The target, a PqqD family protein from unclassified Bacteroidota: MDKKYVRKKELLSSRMDNEIVMMHPESGKYFALNPVASRIWDLLETPHNLNELIEKLLKEFDVSEETCCKEVSAFLKEMSEKKLVVISEQG

The starting design, an 87-residue minibinder: LLDFLKKKPFGFVELSEKDTDRILVRMIARGAPHVHKLVAAAFAMRTGKRIDLSDEELKEIVERIAKEKGVDPEDVEFDDLIRAILN

Here is the predicted structure of the unmutated complex.
């Protein structure tokens, strides 16, 4: 719970219909994010820990806390593995 | 735009080359802001050349190709866009 996540700043992106397409300039790979993933991406403009993300998402989307926690954790792990999100520990 | 992601609640996917091509053309045709940056990156990877075309210039080229081929602008082939830019 001490880990904070923030999006990498050097990515190229474009948005349409609450969905994002982005490109990682180092790998040359393209990624797509659906509306919920895109909202998480927007929140990560500033550092957030897991609980902060879940709290905001539960207010905005009709999803159980259990599902939200599981899916956000998996999303952040995958985004970190793809080097789209970096971890900043403050503590 | 990204219908194949609607089946996932928190959907994130690495795009294949074919899906990237199709999505970029659709975004150009629909006027997505800043798409020219994504197109320029794909163009450079394919051709080794840099381009400095605006979103509006790319849309005009896609629409011209669509008219010539009798297709919807969203169905224009990305390879046809590349060839048009090179000429």
């Amino acid at each position: 719970m001490d880990k904070k996540y923030v999006r990498k700043k050097e990515l190229l992106s474009s948005r349409m219909d609450n969905e994002i397409v982005m490109m990682h300039p180092e790998s040359g790979k393209y990624f797509a994010l659906n509306p919920v993933a895109s909202r998480i991406w927007d929140l990560l403009e500033t550092p957030h820990n897991l609980n902060e993300l879940i709290e905001k998402l539960l207010k905005e989307f009709d999803v159980s806390e259990e599902t939200c926690c599981k899916e956000v954790s998996a999303f952040l792990k995958e985004m970190s593995e793809k080097k789209l999100v970096v971890i900043s520990e403050q503590g | 735009l990204l219908d194949f992601l609607k089946k996932k609640p928190f959907g994130f996917v690495e795009l294949s080359e074919k899906d990237t091509d199709r999505i970029l053309v659709r975004m150009i045709a629909r006027g997505a802001p800043h798409v020219h940056k994504l197109v320029a990156a794909a163009f450079a990877m394919r051709t080794g050349k840099r381009i400095d075309l605006s979103d509006e210039e790319l849309k005009e080229i896609v629409e011209r190709i669509a008219k010539e081929k009798g297709v919807d602008p969203e169905d224009v082939e990305f390879d046809d866009l590349i060839r048009a830019i090179l000429n």

Let's begin with the site. The target offered a sheet running through L12 to M16, V21 to M23 and G28 to L33, flanked by helices bearing V36, E71, F75 and M79. The binder laid a short strand along that sheet and set two helices against its face. Every structure and binding outcome here was computed, and none was measured. Each mutant was compared with the best design up to that point, the incumbent.

## Mutant 1

L1F, T20E and V35L together were predicted to impair binding. F1 reached beyond the target's M16 to D17 and E19, E20 stayed against its Y30, and L35 leaned on its S14. Meanwhile, the binder's L38 lost the target's S14 and M22, so added bulk may have unseated an existing contact.

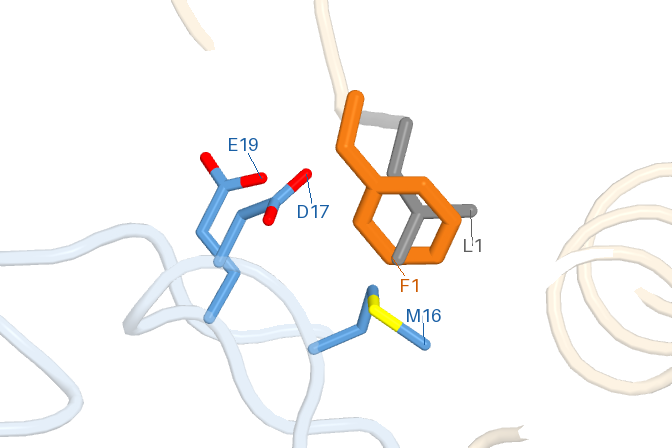
L1F beside the target's M16, D17 and E19, with the old side chain gray, the new one orange and target residues blue. Here and below, any dashes link polar atoms that lie close in one sampled model; the text follows the consensus of the predictions, so the two can differ.

## Mutant 2

L1I, E14N and L24A were predicted to impair binding severely, and the complex could not be modelled reliably. The binder's E14 had formed salt bridges with the target's K29 and K82, which neutral asparagine cannot do. That was one plausible cause among three swaps.

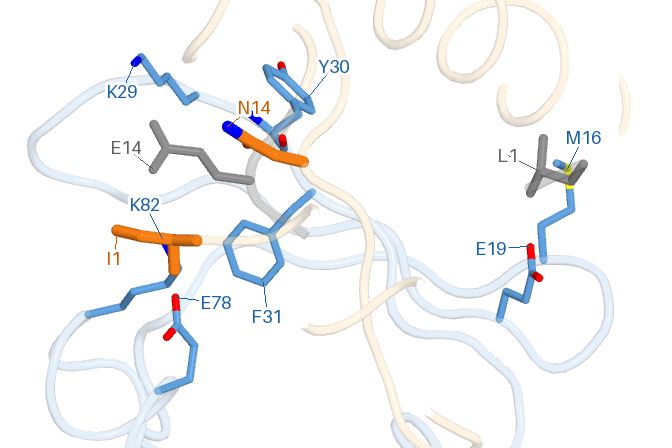
E14N and L1I, with the target's M16, E19, K29, F31 and K82.

## Mutant 3

L5S left predicted binding about the same. Serine gave up the leucine's contacts with the target's A32, L33 and N34, but the binder's F4 picked up A32, perhaps compensating.

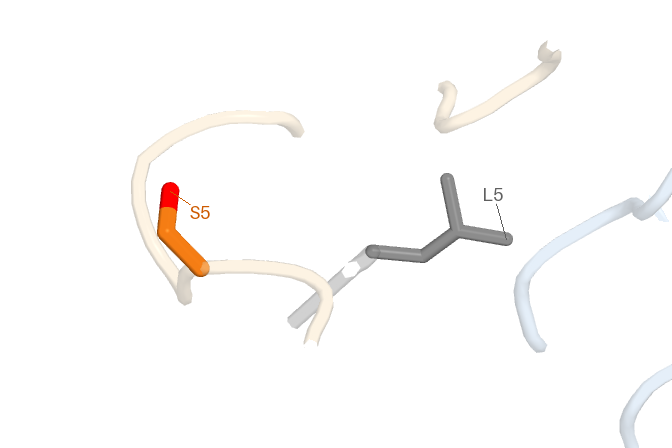
L5S, with the old binder laid onto the new pose and no target residue near enough to draw.

## Mutant 4

F12I made little difference to predicted binding. On the binder's strand, isoleucine kept the target's F31, L33, F75 and E78 but fell short of M79, K82 and L84. This largely hydrophobic pocket apparently did not require an aromatic ring.

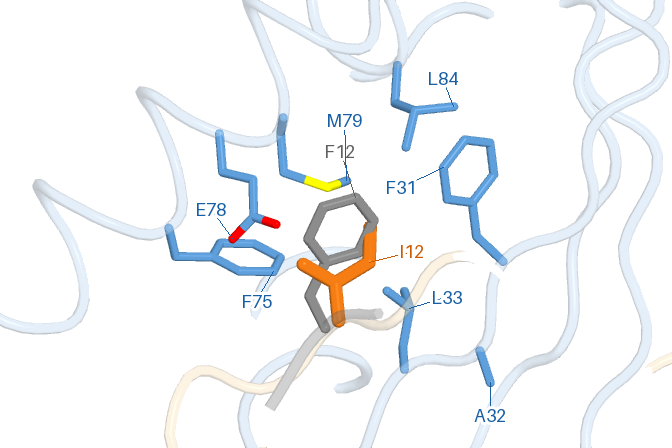
F12I among the target's F31, L33, F75, E78, M79 and L84.

## Mutant 5

With M27F, P33L and A41M, predicted binding was essentially unchanged. F27 added the target's R15 and M16, M41 settled against its L12 and M23, and the binder's L33 kept the backbone hydrogen bond to S14. Notice that broader contact brought no net gain.

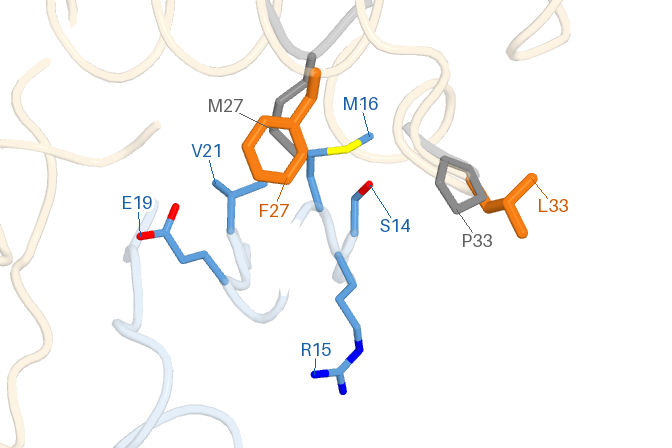
M27F and P33L near the target's S14, R15, M16 and V21.

## Mutant 6

F10H, L15I and A32L were predicted to impair binding. The binder's F10 had nestled among the target's V36, I40, C68, E71 and V72, whereas the more polar histidine met only A74. The other two swaps kept their partners, making the vacated patch the likeliest explanation.

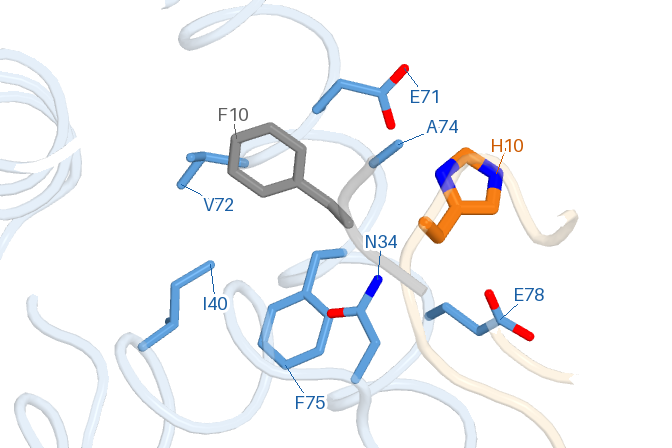
F10H with the target's I40, E71, V72 and A74.

## Mutant 7

L2M had no appreciable effect on predicted binding. Methionine stayed against the target's E19 and A32 and added V21, while the backbone hydrogen bond to E19 disappeared, perhaps an even trade.

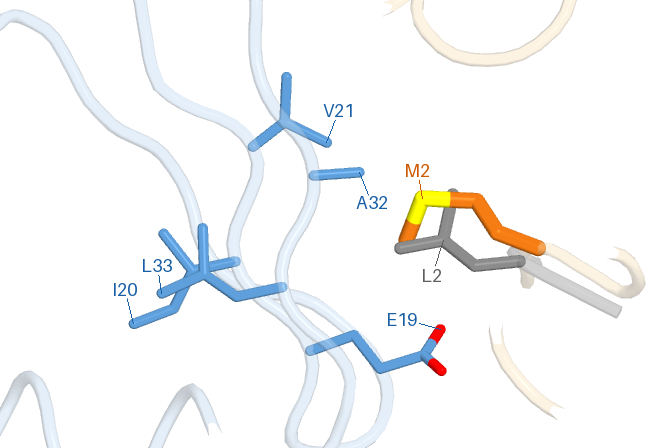
L2M beside the target's E19, V21 and A32.

## Mutant 8

G11M, A41E and M45Q were predicted to improve binding, and this mutant became the incumbent. M11 kept glycine's backbone pairing with the target's N34 and extended a flexible, hydrophobic side chain to V36, A37, E71 and F75. On the binder's second helix, E41 lay against the target's L12 and M23, and Q45 traded nonpolar contact for a hydrogen bond to the G28 backbone. Any of the three could have contributed.

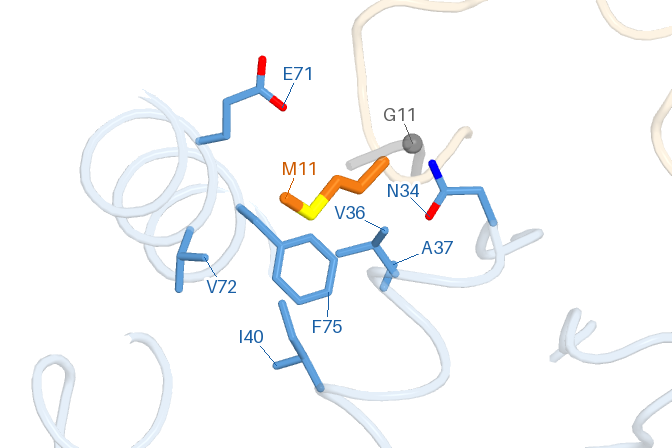
G11M with the target's N34, V36, A37, E71 and F75.

## Mutant 9

P9G was neutral for predicted binding. This loop proline had only grazed the target's E71, so there was probably little to lose when glycine made no lasting contact.

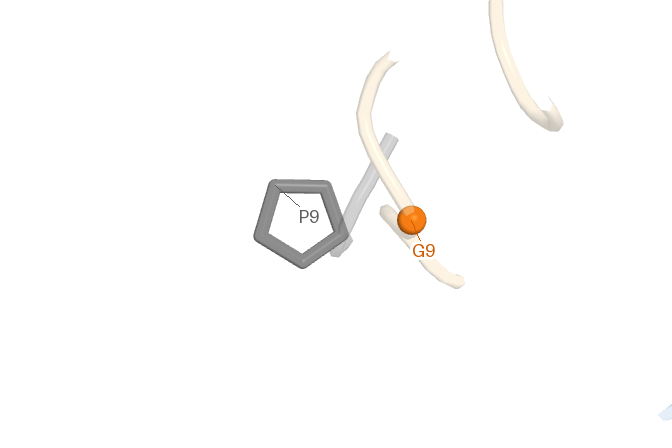
P9G, with no target residue close enough to draw.

## Mutant 10

K8R, M11S and L15R were predicted to impair binding sharply. Serine lost methionine's reach to the target's helices and the backbone pairing with N34. Arginine at binder position 15 lost leucine's backbone pairing with the target's Y30 and its contact with F31, while R8 remained peripheral. Both ends of the binder's strand seemed to have loosened.

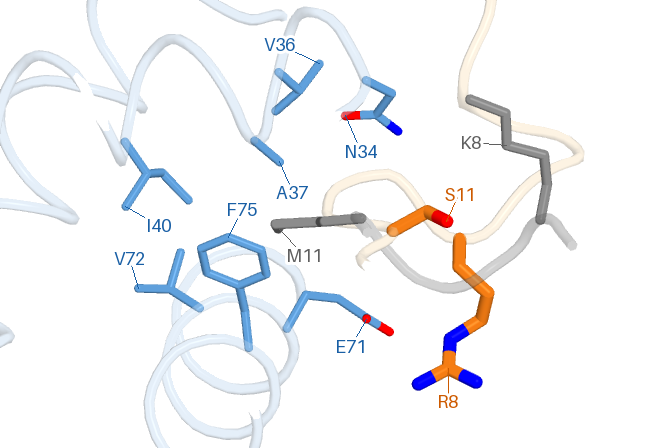
M11S and K8R near the target's N34, V36, A37, E71 and F75.

## Mutant 11

F4L left predicted binding much as it was. Neither side chain held a consistent contact with the target, which fit the indifference of this loop position.

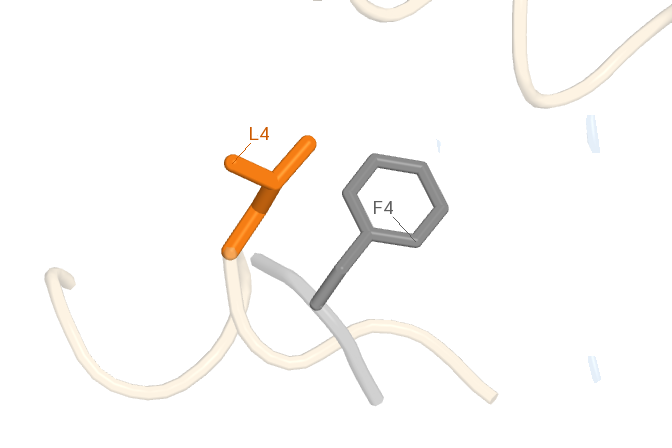
F4L, with the old binder laid onto the new pose and no target residue within drawing range.

## Mutant 12

F12L was predicted to improve binding and was carried forward. Leucine kept the target's F31, L33, F75, E78 and M79, exchanging K82 for L84, and the binder's V13 gained contact with the target's A32. Recall that isoleucine, tried in an earlier background, had missed M79 and L84. Leucine branches farther from the backbone, and its shape may have suited the pocket better than either isoleucine or a flat ring.

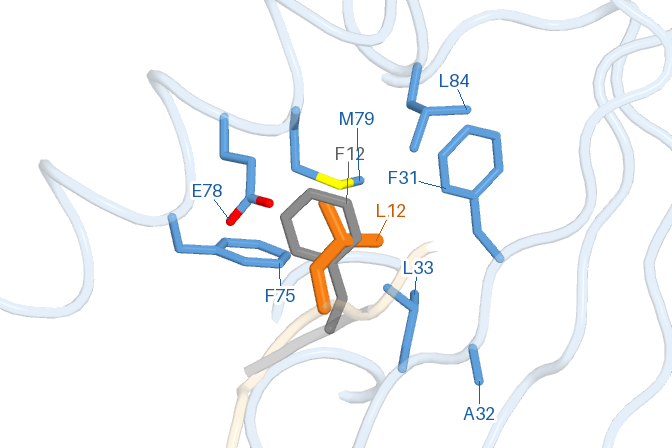
F12L among the target's F31, L33, F75, M79 and L84.

## Mutant 13

T20F was predicted to impair binding. From the binder's first helix, the ring added the target's V21 and M23 to threonine's contact with Y30. But the binder's E14 lost its salt bridge to K29, and L38 lost V21. The larger residue seemed to gain its contacts at its neighbours' expense.

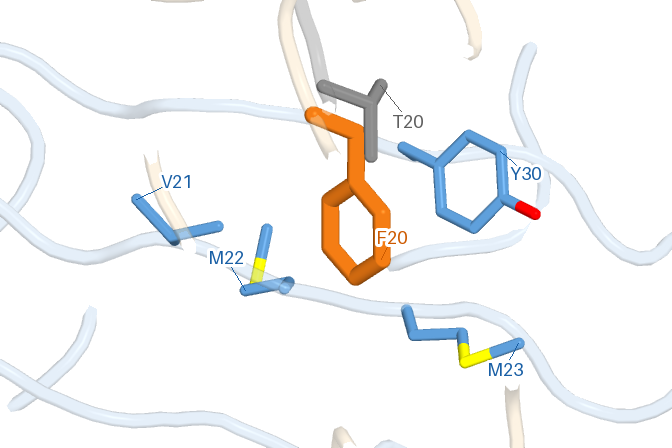
T20F against the target's V21, M23 and Y30.

## Mutant 14

M11G, M27Y and A32W were predicted to impair binding greatly. Glycine kept the backbone pairing with the target's N34 but surrendered the helical patch, which the binder's F10 partly reoccupied. Y27 hydrogen-bonded to the backbone of the target's M16, and W32 lay against that same residue. Losing methionine probably mattered, though crowding by two large rings could also have contributed.

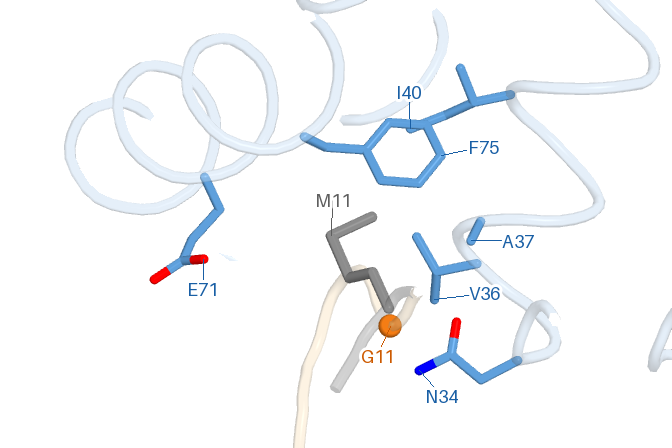
M11G with the target's N34, V36, A37, E71 and F75.

## Mutant 15

F10K, H34G and A42H were predicted to improve binding, giving a new incumbent. With the binder's M11 on the helical patch, F10 had been contributing only a backbone hydrogen bond to the target's N34, which lysine preserved. H42 kept the backbone hydrogen bond to the target's Y30 and also rested against it. G34 remained marginal, while the binder's L38 regained M22. A snugger second helix was plausible, but no swap was tested alone.

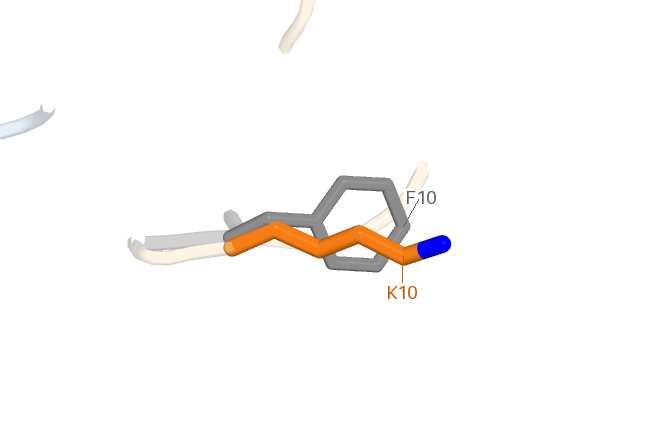
F10K, with no target residue near enough to show.

## Mutant 16

G31F, A32Q and L38V were predicted to impair binding heavily. The shorter V38 kept the target's L12, S13 and Y30 but lost S14, V21, M22 and the backbone hydrogen bond to Y30. The binder's P33 also lost its bond to S14. Since the binder's F31 found no partner and Q32 still met M16, the shortened leucine was the leading suspect.

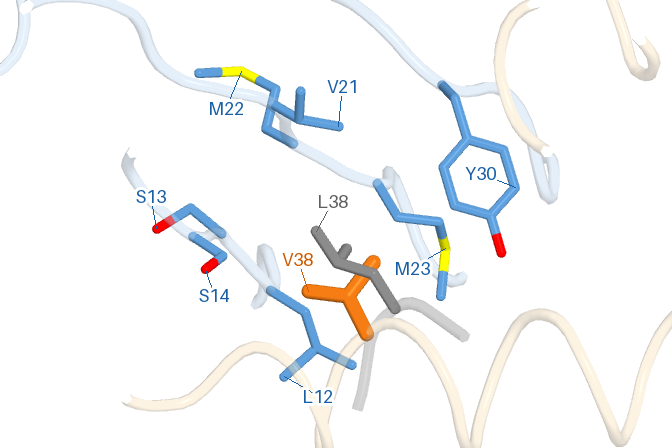
L38V over the target's L12, S13, S14, V21, M22 and Y30.

## Mutant 17

E41P hardly altered predicted binding. Proline kept the target's M23 and let go of its L12, suggesting that glutamate's charge had been dispensable here.

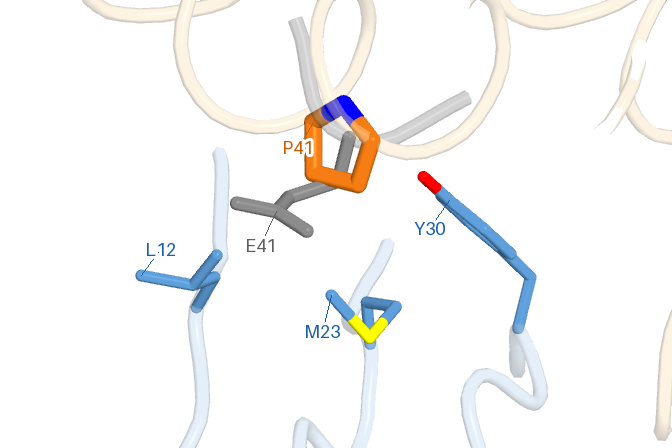
E41P near the target's L12, M23 and Y30.

## Mutant 18

L12Q, L15E and K37V were predicted to impair binding drastically, leaving no trustworthy model of the complex. The binder's K37 had only brushed the target, but both leucines had occupied largely hydrophobic surfaces around the target's F31. Placing polar groups there was the probable cause.

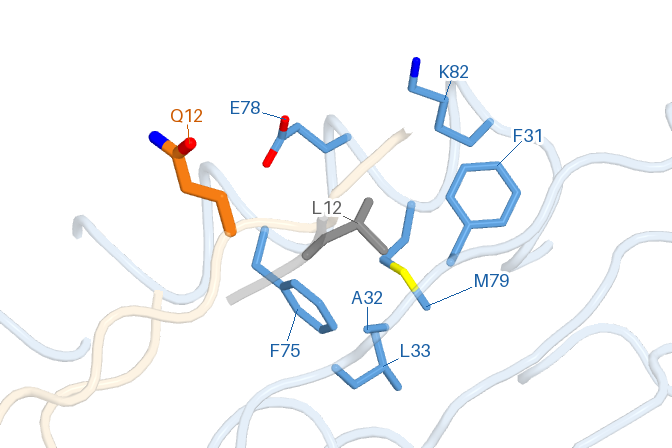
L12Q, with the mutant laid onto the earlier design's pose beside the target's F31, L33, F75 and M79.

## What the target wanted

The overall best was mutant 15, carrying F10K, G11M, F12L, H34G, A41E, A42H and M45Q. It had a confidently modelled interface and was predicted to bind far better than the start.

Its sequence: LLDFLKKKPKMLVELSEKDTDRILVRMIARGAPGVHKLVAEHFAQRTGKRIDLSDEELKEIVERIAKEKGVDPEDVEFDDLIRAILN

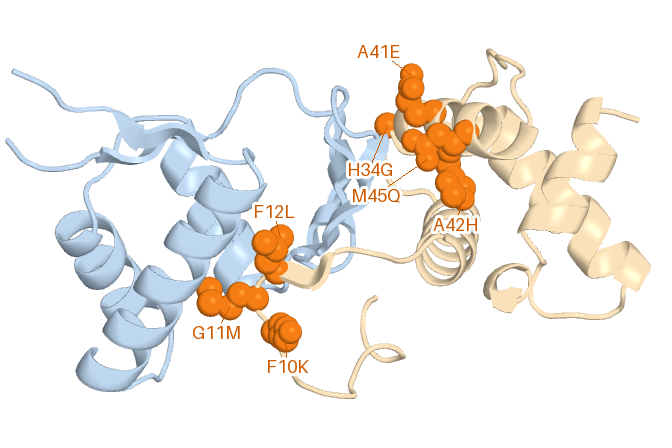
The whole final complex, with the target pale blue, the binder pale orange and side chains that differ from the start as orange spheres.

So what did the predictions favor? First came a binder strand whose backbone paired with the target's N34, A32 and Y30 through positions 11, 13 and 15. Along it, they favored methionine at 11 for the patch around the target's V36 and F75, leucine at 12 for the F31, L33 and M79 pocket, glutamate at 14 for K29 and K82, and leucine at 15 against Y30 and F31. On the helices, they favored a small residue at 20 and leucine at 38 spanning the sheet, with H42 meeting the target's Y30 and Q45 bonding to its G28. Of these side chains, only the preferences at 12 and 20 rested on single swaps.

Binder positions 2, 4, 5, 9 and 41 tolerated the changes tried, and F10 appeared dispensable once M11 covered its patch. The predictions argued against polar residues on the strand's hydrophobic anchors, shrinking 11 or 38, and adding bulk that won new contacts by displacing established ones.